Client: The target is the DUF6973 domain-containing protein from Plastoroseomonas hellenica, possibly just one domain of it: MTGIIKTLMAMNPTERSTLWSVLTANPRNALVLKEAHSEALSWSKVISYAFLKDLPEAQKEERAEASRNNGPADAVRHGYWSALLSSKLSYNDAMRVVFAHEADQIRSEDPLVKLASTMDLHNNQVGLDIGALAKGAANEVLREAVLKALFEGRLRFIEPKTGKLVPTKSLQPSS

The starting nanobody, numbered sequentially like the target, is: QVQLQESGGGLVQAGGSLRLSCAASGNITSSTPYGWYRQAPGKEREFVAAIDRYGSTYYADSVKGRFTISRDNAKNTVYLQMNSLKPEDTAVYYCASGYGKYWGQGTQVTVSS

The predicted pose of the binder on its target:
Amino acid sequence: MTGIIKTLMAMNPTERSTLWSVLTANPRNALVLKEAHSEALSWSKVISYAFLKDLPEAQKEERAEASRNNGPADAVRHGYWSALLSSKLSYNDAMRVVFAHEADQIRSEDPLVKLASTMDLHNNQVGLDIGALAKGAANEVLREAVLKALFEGRLRFIEPKTGKLVPTKSLQPSS
Amino acid sequence: QVQLQESGGGLVQAGGSLRLSCAASGNITSSTPYGWYRQAPGKEREFVAAIDRYGSTYYADSVKGRFTISRDNAKNTVYLQMNSLKPEDTAVYYCASGYGKYWGQGTQVTVSS
Repeated sequence: MTGIIKTLMAMNPTERSTLWSVLTANPRNALVLKEAHSEALSWSKVISYAFLKDLPEAQKEERAEASRNNGPADAVRHGYWSALLSSKLSYNDAMRVVFAHEADQIRSEDPLVKLASTMDLHNNQVGLDIGALAKGAANEVLREAVLKALFEGRLRFIEPKTGKLVPTKSLQPSS
Repeated sequence: QVQLQESGGGLVQAGGSLRLSCAASGNITSSTPYGWYRQAPGKEREFVAAIDRYGSTYYADSVKGRFTISRDNAKNTVYLQMNSLKPEDTAVYYCASGYGKYWGQGTQVTVSS
């Protein structure tokens, strides 16, 4: 209880209200929400170092961090997070959670915050579709599906050079 | 509204093959996604395979390399080709669409050893 309350209080008001509604409808959803967050964050960190083994260590971290912040690994994190949710929750509850997570940010007066939220909503929809099709599938199945979506150009990231939303091509942030 | 009807189930010996069909009708398009699920007696329904709106396919680890999902848009039919069948594949197989909103009645597959 204390850990859940602390987590809820750290969220924006719309996300907090939505998650409270989902939790009160089915308390077992608390574990789904917590594990999906942790699993997506953990895997996105691992994948952000993909294909960087030949770089100096300082450059590896710089490139990986860029990928995790509005880059390809960030796209994977949102796609995978959303797939985990729709795989384990009802589609409507998963959709409500991912929308509520971005609801206040999409209305931001800061153009970069608004653009990042637009990117996240796109990637979340791709993930929702994957998880809803593969309900109850093992995490590896969902990860594989999200990577297929990335390499097929179905996810979006913010290209650093142009500041625009562009389709993903690879796990590397620089191009 | 979407209606789904499975067919092609039956009894088959271990190592054999079987092809399931799912005829779809109603409010569907060439981009309609489909999934196959199965449920053995006393077990929860589990994911088997899916084909999304882009034609990408996904498989449970237990069937990967042995089962193939495909779609024939001209016939509004989704197939599950099941090769190298094992007794553990014995279940009622269900076709689904609409992200779990629409389900077929199921078709029994029994794999004898």

Consultant: Every structure and binding outcome here is a computed prediction, not a measurement.

Client: In the first trial, is D to Q at position 52 a gain or a loss?

Consultant: A large predicted loss. D52, in the binder's CDR2, forms a salt bridge with target R154, and the variant cannot be placed reliably. Neutral glutamine would give up that charge pairing.

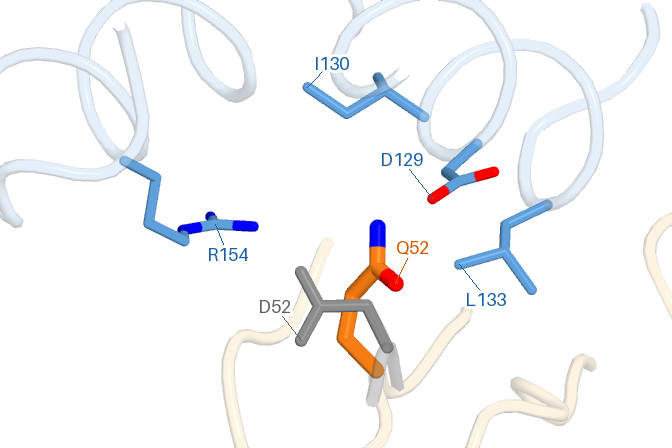
D to Q at position 52, overlaid on the earlier pose near D129, L133 and R154, with the old side chain gray, the new orange and target residues blue. Only one of the repeated predictions is pictured each time, with dashes for its possible hydrogen bonds; a bond that most other predictions lack is treated as absent in the text.

Client: How do P to F at position 33 and Y to F at position 59 affect the bound state?

Consultant: It is predicted to be greatly destabilised. In CDR1, P33 rests against target L133, while Y59 in CDR2 only grazes target V141. No trustworthy pose emerges, and either substitution could be responsible.

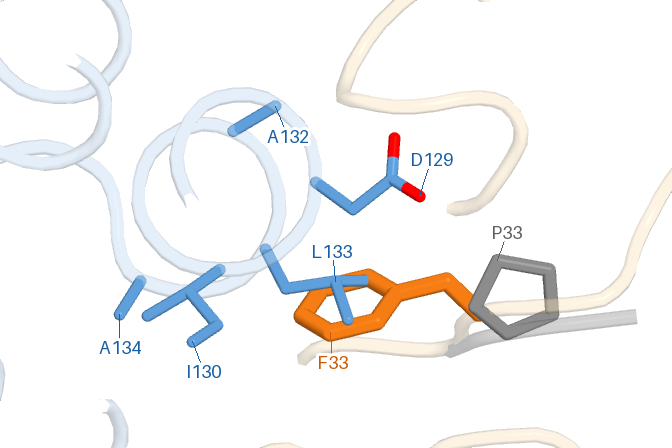
P to F at position 33, overlaid on the earlier pose near A132, L133 and A134.

Client: With Y to R at position 54 and Y to V at position 99, is it a weaker or stronger partner?

Consultant: Much weaker, the prediction suggests, with no dependable pose. Y54 lies against target R154, which might repel an arginine. Y99, in CDR3, contacts target Y91, D129, A132 and L133, a spread valine could hardly cover.

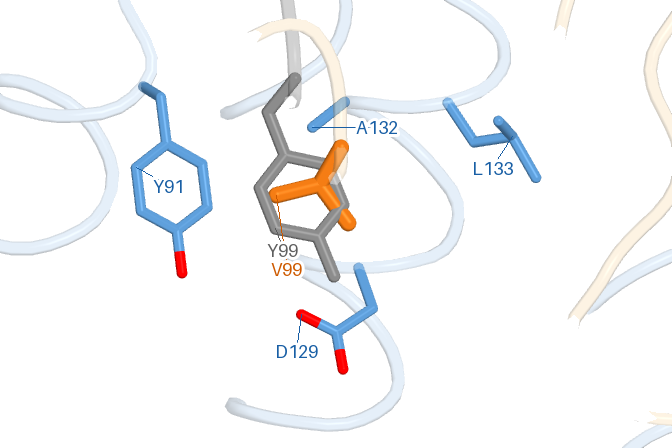
Y to V at position 99, with target Y91, D129, A132 and L133.

Client: Gain, loss or no change from T to I at position 57 with Y to W at position 59?

Consultant: Essentially no predicted change, so the starting design remains the current lead. T57's backbone hydrogen bond to target K148 gives way to a glancing contact, and W59 skims V141 as tyrosine does. That bond seems dispensable here.

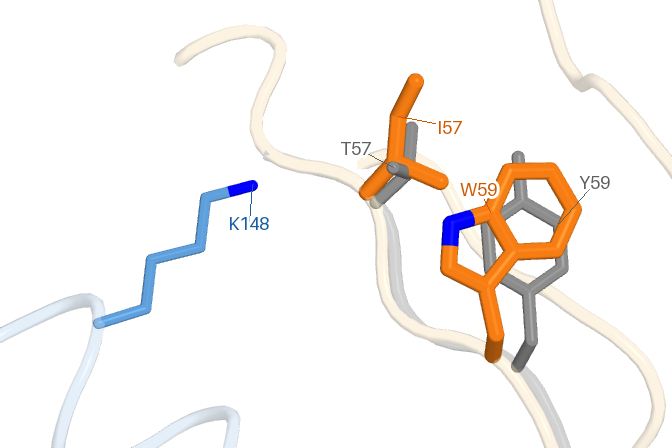
T to I at position 57 and Y to W at position 59, with target K148.

Client: What happens to the bound state with Y to L at position 34 and Y to W at position 58?

Consultant: It is sharply destabilised in the prediction, and the pose is uncertain. Y34, in CDR1, only brushes target L133. Y58, in CDR2, sits against A145 and hydrogen-bonds to R154; tryptophan may be too bulky there, though this pair cannot establish that.

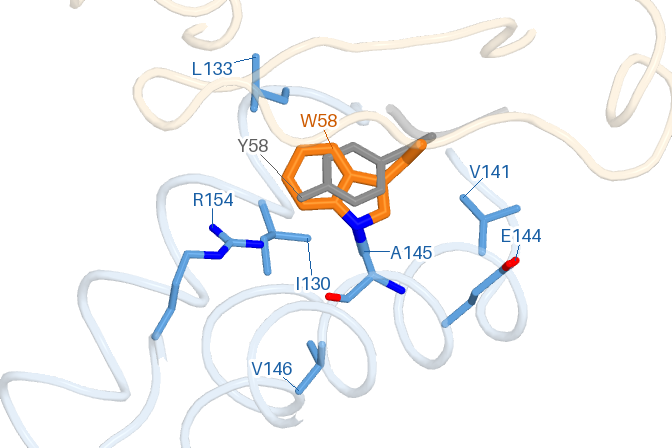
Y to W at position 58, with target residues including L133, A145 and R154.

Client: Weaker or stronger with Y to R at position 58 alone?

Consultant: Far weaker, as modelled, without a reliable placement. Arginine would bring positive charge to a largely nonpolar patch near target K148 and R154, a plausible mismatch.

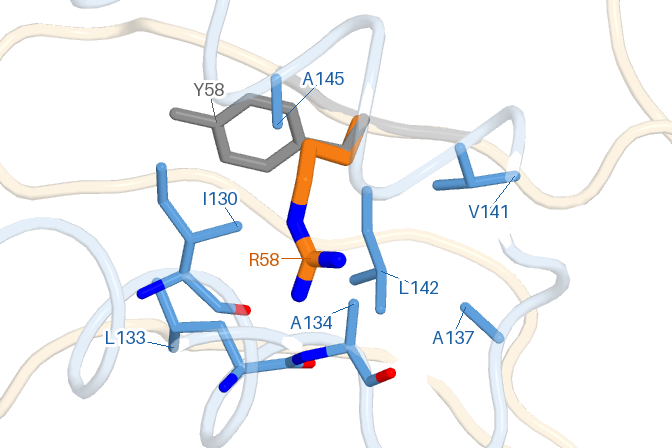
Y to R at position 58, overlaid on the earlier pose near L133, V141 and A145.

Client: Gain or loss from A to M at position 50 with Y to W at position 58?

Consultant: A heavy predicted loss, with no convincing pose. A50 in CDR2 fits against target L133, so both substitutions add bulk at existing contacts. Crowding is plausible, but neither is tested alone.

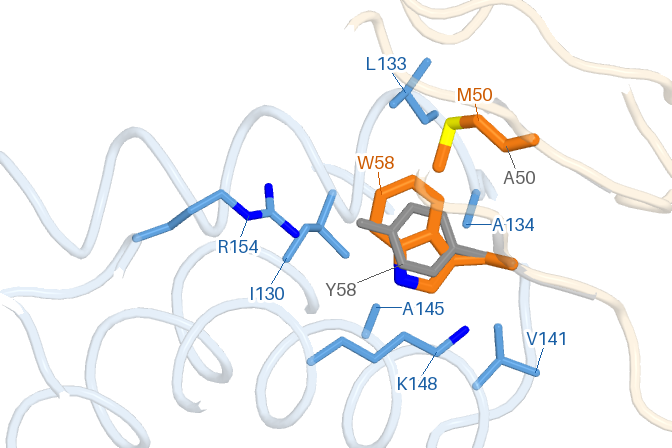
Y to W at position 58 and A to M at position 50, overlaid on the earlier pose near L133, A145 and R154.

Client: How would you characterise the impact of Y to M at position 34 on the bound state?

Consultant: Strong predicted destabilisation, leaving the pose unresolved. Y34's faint contact with target L133 doesn't explain so large an effect.

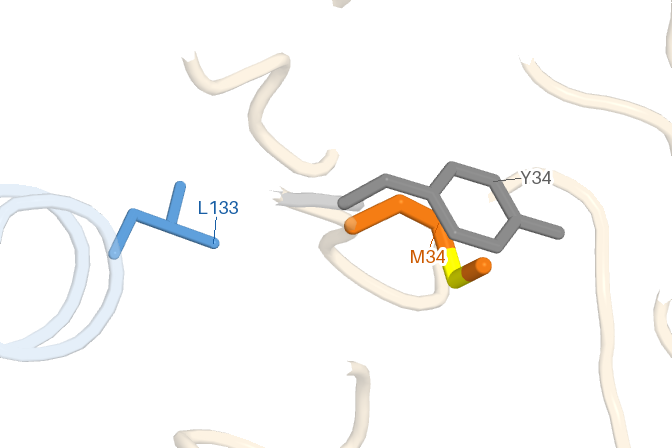
Y to M at position 34, with target L133.

Client: Do D to E at position 52 and Y to V at position 59 make a weaker or stronger partner?

Consultant: A much weaker one is predicted, with no settled pose. Glutamate keeps the charge but reaches further, so the bridge to target R154 may need aspartate's length. Valine at the peripheral position 59 could also contribute.

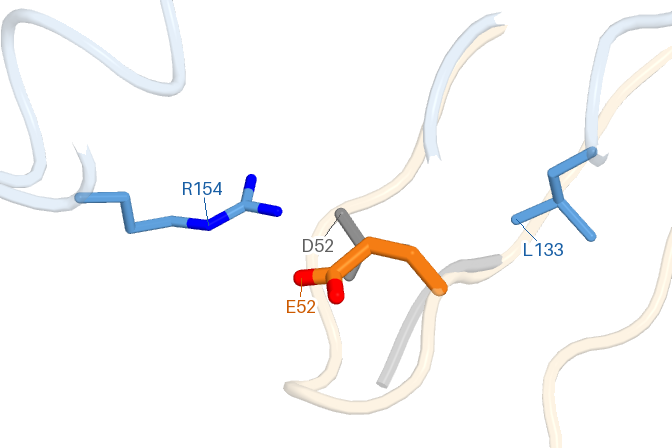
D to E at position 52, with target L133 and R154.

Client: Gain, loss or no change from Y to H at position 99?

Consultant: A predicted gain, and this becomes the current lead. Histidine keeps the contacts with target Y91 and A132 but loses L133 and D129, including the hydrogen bond to D129. Those losses don't explain the improvement.

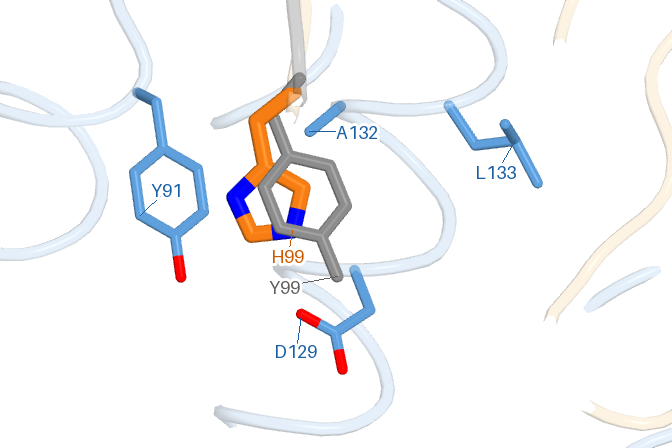
Y to H at position 99, with target Y91, D129, A132 and L133.

Client: How does the bound state respond to Y to K at position 54 with H to I at position 99?

Consultant: The prediction has it greatly destabilised, with no credible pose. Lysine would put positive charge beside target R154, and isoleucine removes the ring that meets Y91. Either might matter.

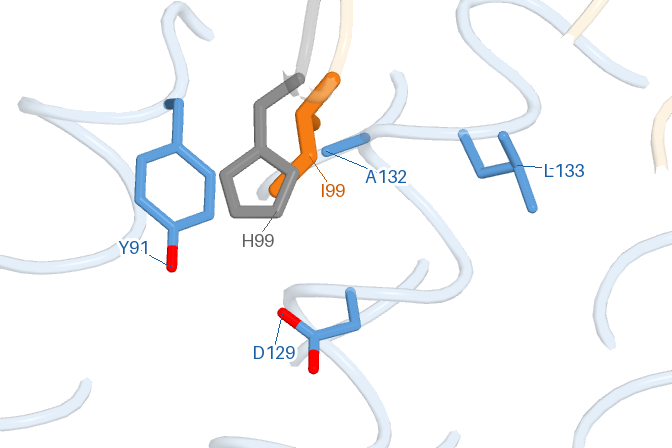
H to I at position 99, overlaid on the earlier pose near Y91 and A132.

Client: Is the variant with Y to E at position 54 weaker or stronger?

Consultant: Much weaker, by prediction, and it cannot be positioned with confidence. Even a charge complementary to target R154 fails to replace tyrosine, suggesting that the ring lying against the arginine is what counts.

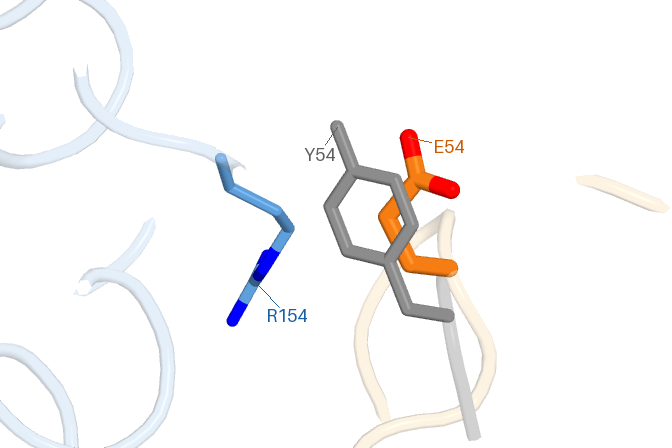
Y to E at position 54, with target R154.

Client: Gain or loss from R to L at position 53?

Consultant: A large predicted loss, with the pose in doubt. R53 in CDR2 forms a salt bridge with target D129. Leucine cannot, which probably removes an anchor.

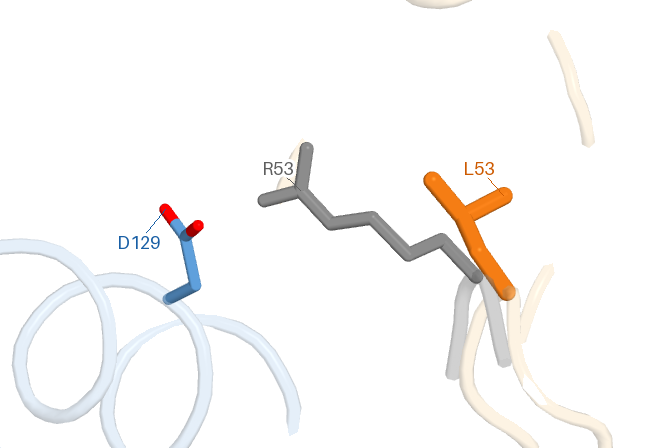
R to L at position 53, overlaid on the earlier pose near D129.

Client: What do I to L at position 51 and Y to I at position 58 do to the bound state?

Consultant: They are predicted to stabilise it greatly, and both enter the current lead. Position 51, in CDR2, just grazes target L133 either way. Y58, by now touching L133, A145 and K148, gives way to an isoleucine seated on A145. T57 gains another hydrogen bond to K148, though framework D61 comes near the similarly charged E144. A compact side chain may let the loop settle better, but the two substitutions share the credit.

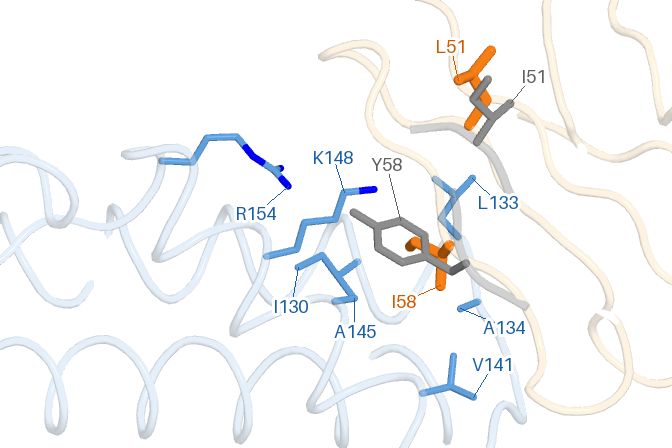
Y to I at position 58 and I to L at position 51, with target residues including L133, A145 and K148.

Client: Weaker or stronger with T to D at position 57 and I to L at position 58?

Consultant: Far weaker, the model indicates. D57 keeps the backbone bond to target K148 and forms a salt bridge with it, but L58 only skims A134, V141 and A145. Binder S56 loses its hydrogen bond to E152, and D61 nears the acidic E140. The new bridge apparently cannot offset these changes.

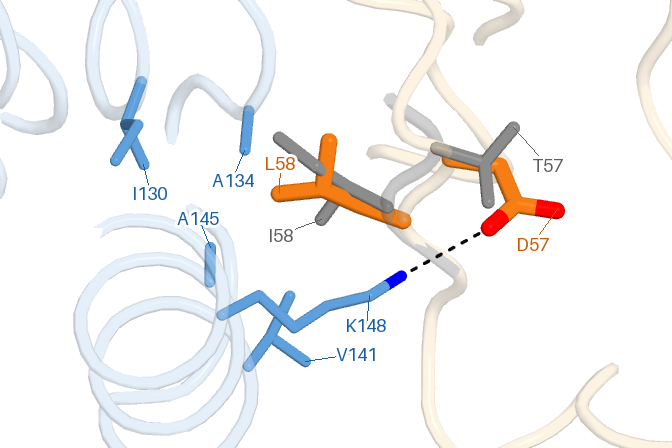
I to L at position 58 and T to D at position 57, with target residues including A145 and K148.

Client: Gain or loss from Y to R at position 54 with H to V at position 99?

Consultant: A large predicted loss. R54 still lies against target R154, but now positive faces positive. V99 keeps A132 and loses Y91. Repulsion and reduced packing may both contribute.

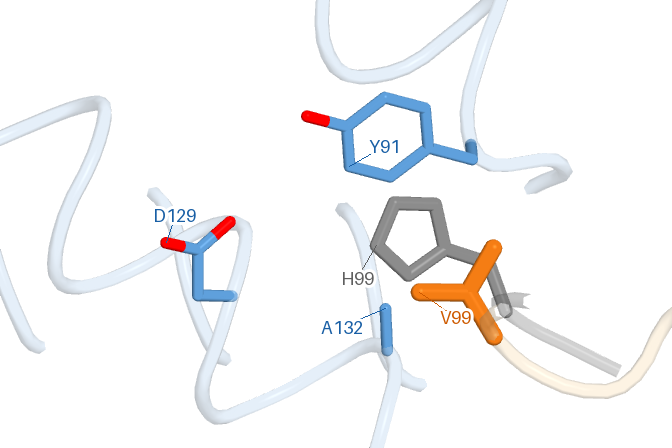
H to V at position 99, with target Y91, D129 and A132.

Client: How does H to Y at position 99 affect the bound state?

Consultant: It is about unaltered in the prediction, so the current lead keeps histidine. Tyrosine regains target L133 and D129, hydrogen bond included, without evident benefit. Histidine's earlier advantage seems to depend on the surrounding sequence.

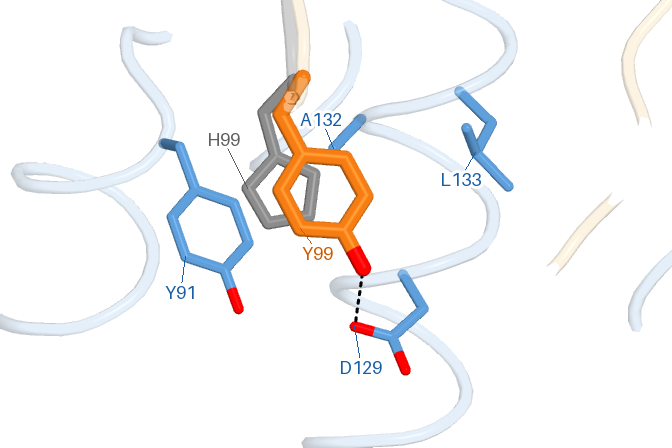
H to Y at position 99, with target Y91, D129, A132 and L133.

Client: Do Y to D at position 34 and H to Y at position 99 together give a weaker or stronger partner?

Consultant: Stronger, it appears from the prediction, and both are kept. D34 presses against target L133, which Y34 only brushed, while binder P33 loses that contact. Y99 recovers its wider contacts. Since Y99 alone makes little difference, D34 probably drives the gain, alone or in concert with it. Aspartate is an unexpected partner for leucine, so a shift in CDR1 may be involved.

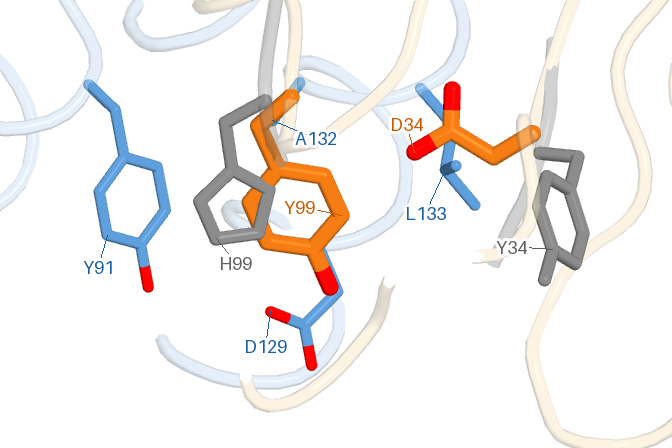
H to Y at position 99 and Y to D at position 34, with target Y91, D129, A132 and L133.

Client: Which design is best overall?

Consultant: That last one, predicted to bind far better than the start, with a confidently modelled interface. It carries Y to D at position 34, I to L at position 51 and Y to I at position 58: QVQLQESGGGLVQAGGSLRLSCAASGNITSSTPDGWYRQAPGKEREFVAALDRYGSTIYADSVKGRFTISRDNAKNTVYLQMNSLKPEDTAVYYCASGYGKYWGQGTQVTVSS

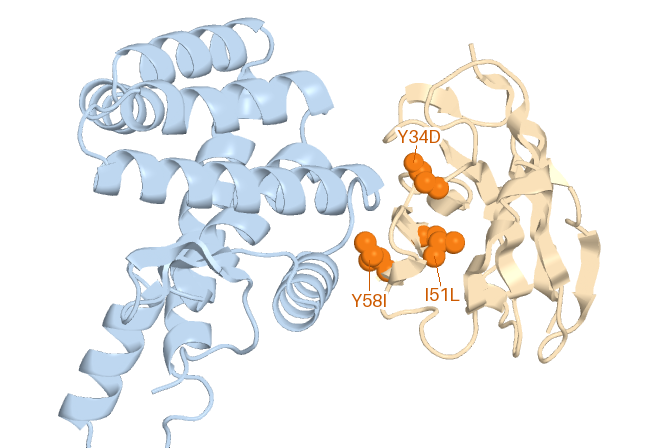
The final complex, with the target pale blue, the binder pale orange and side chains that differ from the start as orange spheres.

Client: What does this target want from a binder?

Consultant: The predictions favor a close-fitting nonpolar centre edged by matched charges. Binder D34 and the small A50 meet target L133, and branched I58 covers A134 and A145. In the framework, F47 lies on A134, A137 and V141, and Y37 hydrogen-bonds to the backbone of L133 and K135, though neither is varied.

Around these, they favor a short acid at 52 for target R154, arginine at 53 for D129, and a ring at 99, tyrosine or histidine, against Y91 and A132. Binder S56 and T57 hydrogen-bond to K148, and K64 pairs with E144. D61 remains near the acidic E140 and E144, an untested mismatch.

They disfavor removing the charge at 52 or 53, replacing Y54 with a charged residue, methionine at 34 and arginine at 58. Tryptophan or leucine at 58 and valine or isoleucine at 99 also look risky, though each appears only alongside another substitution.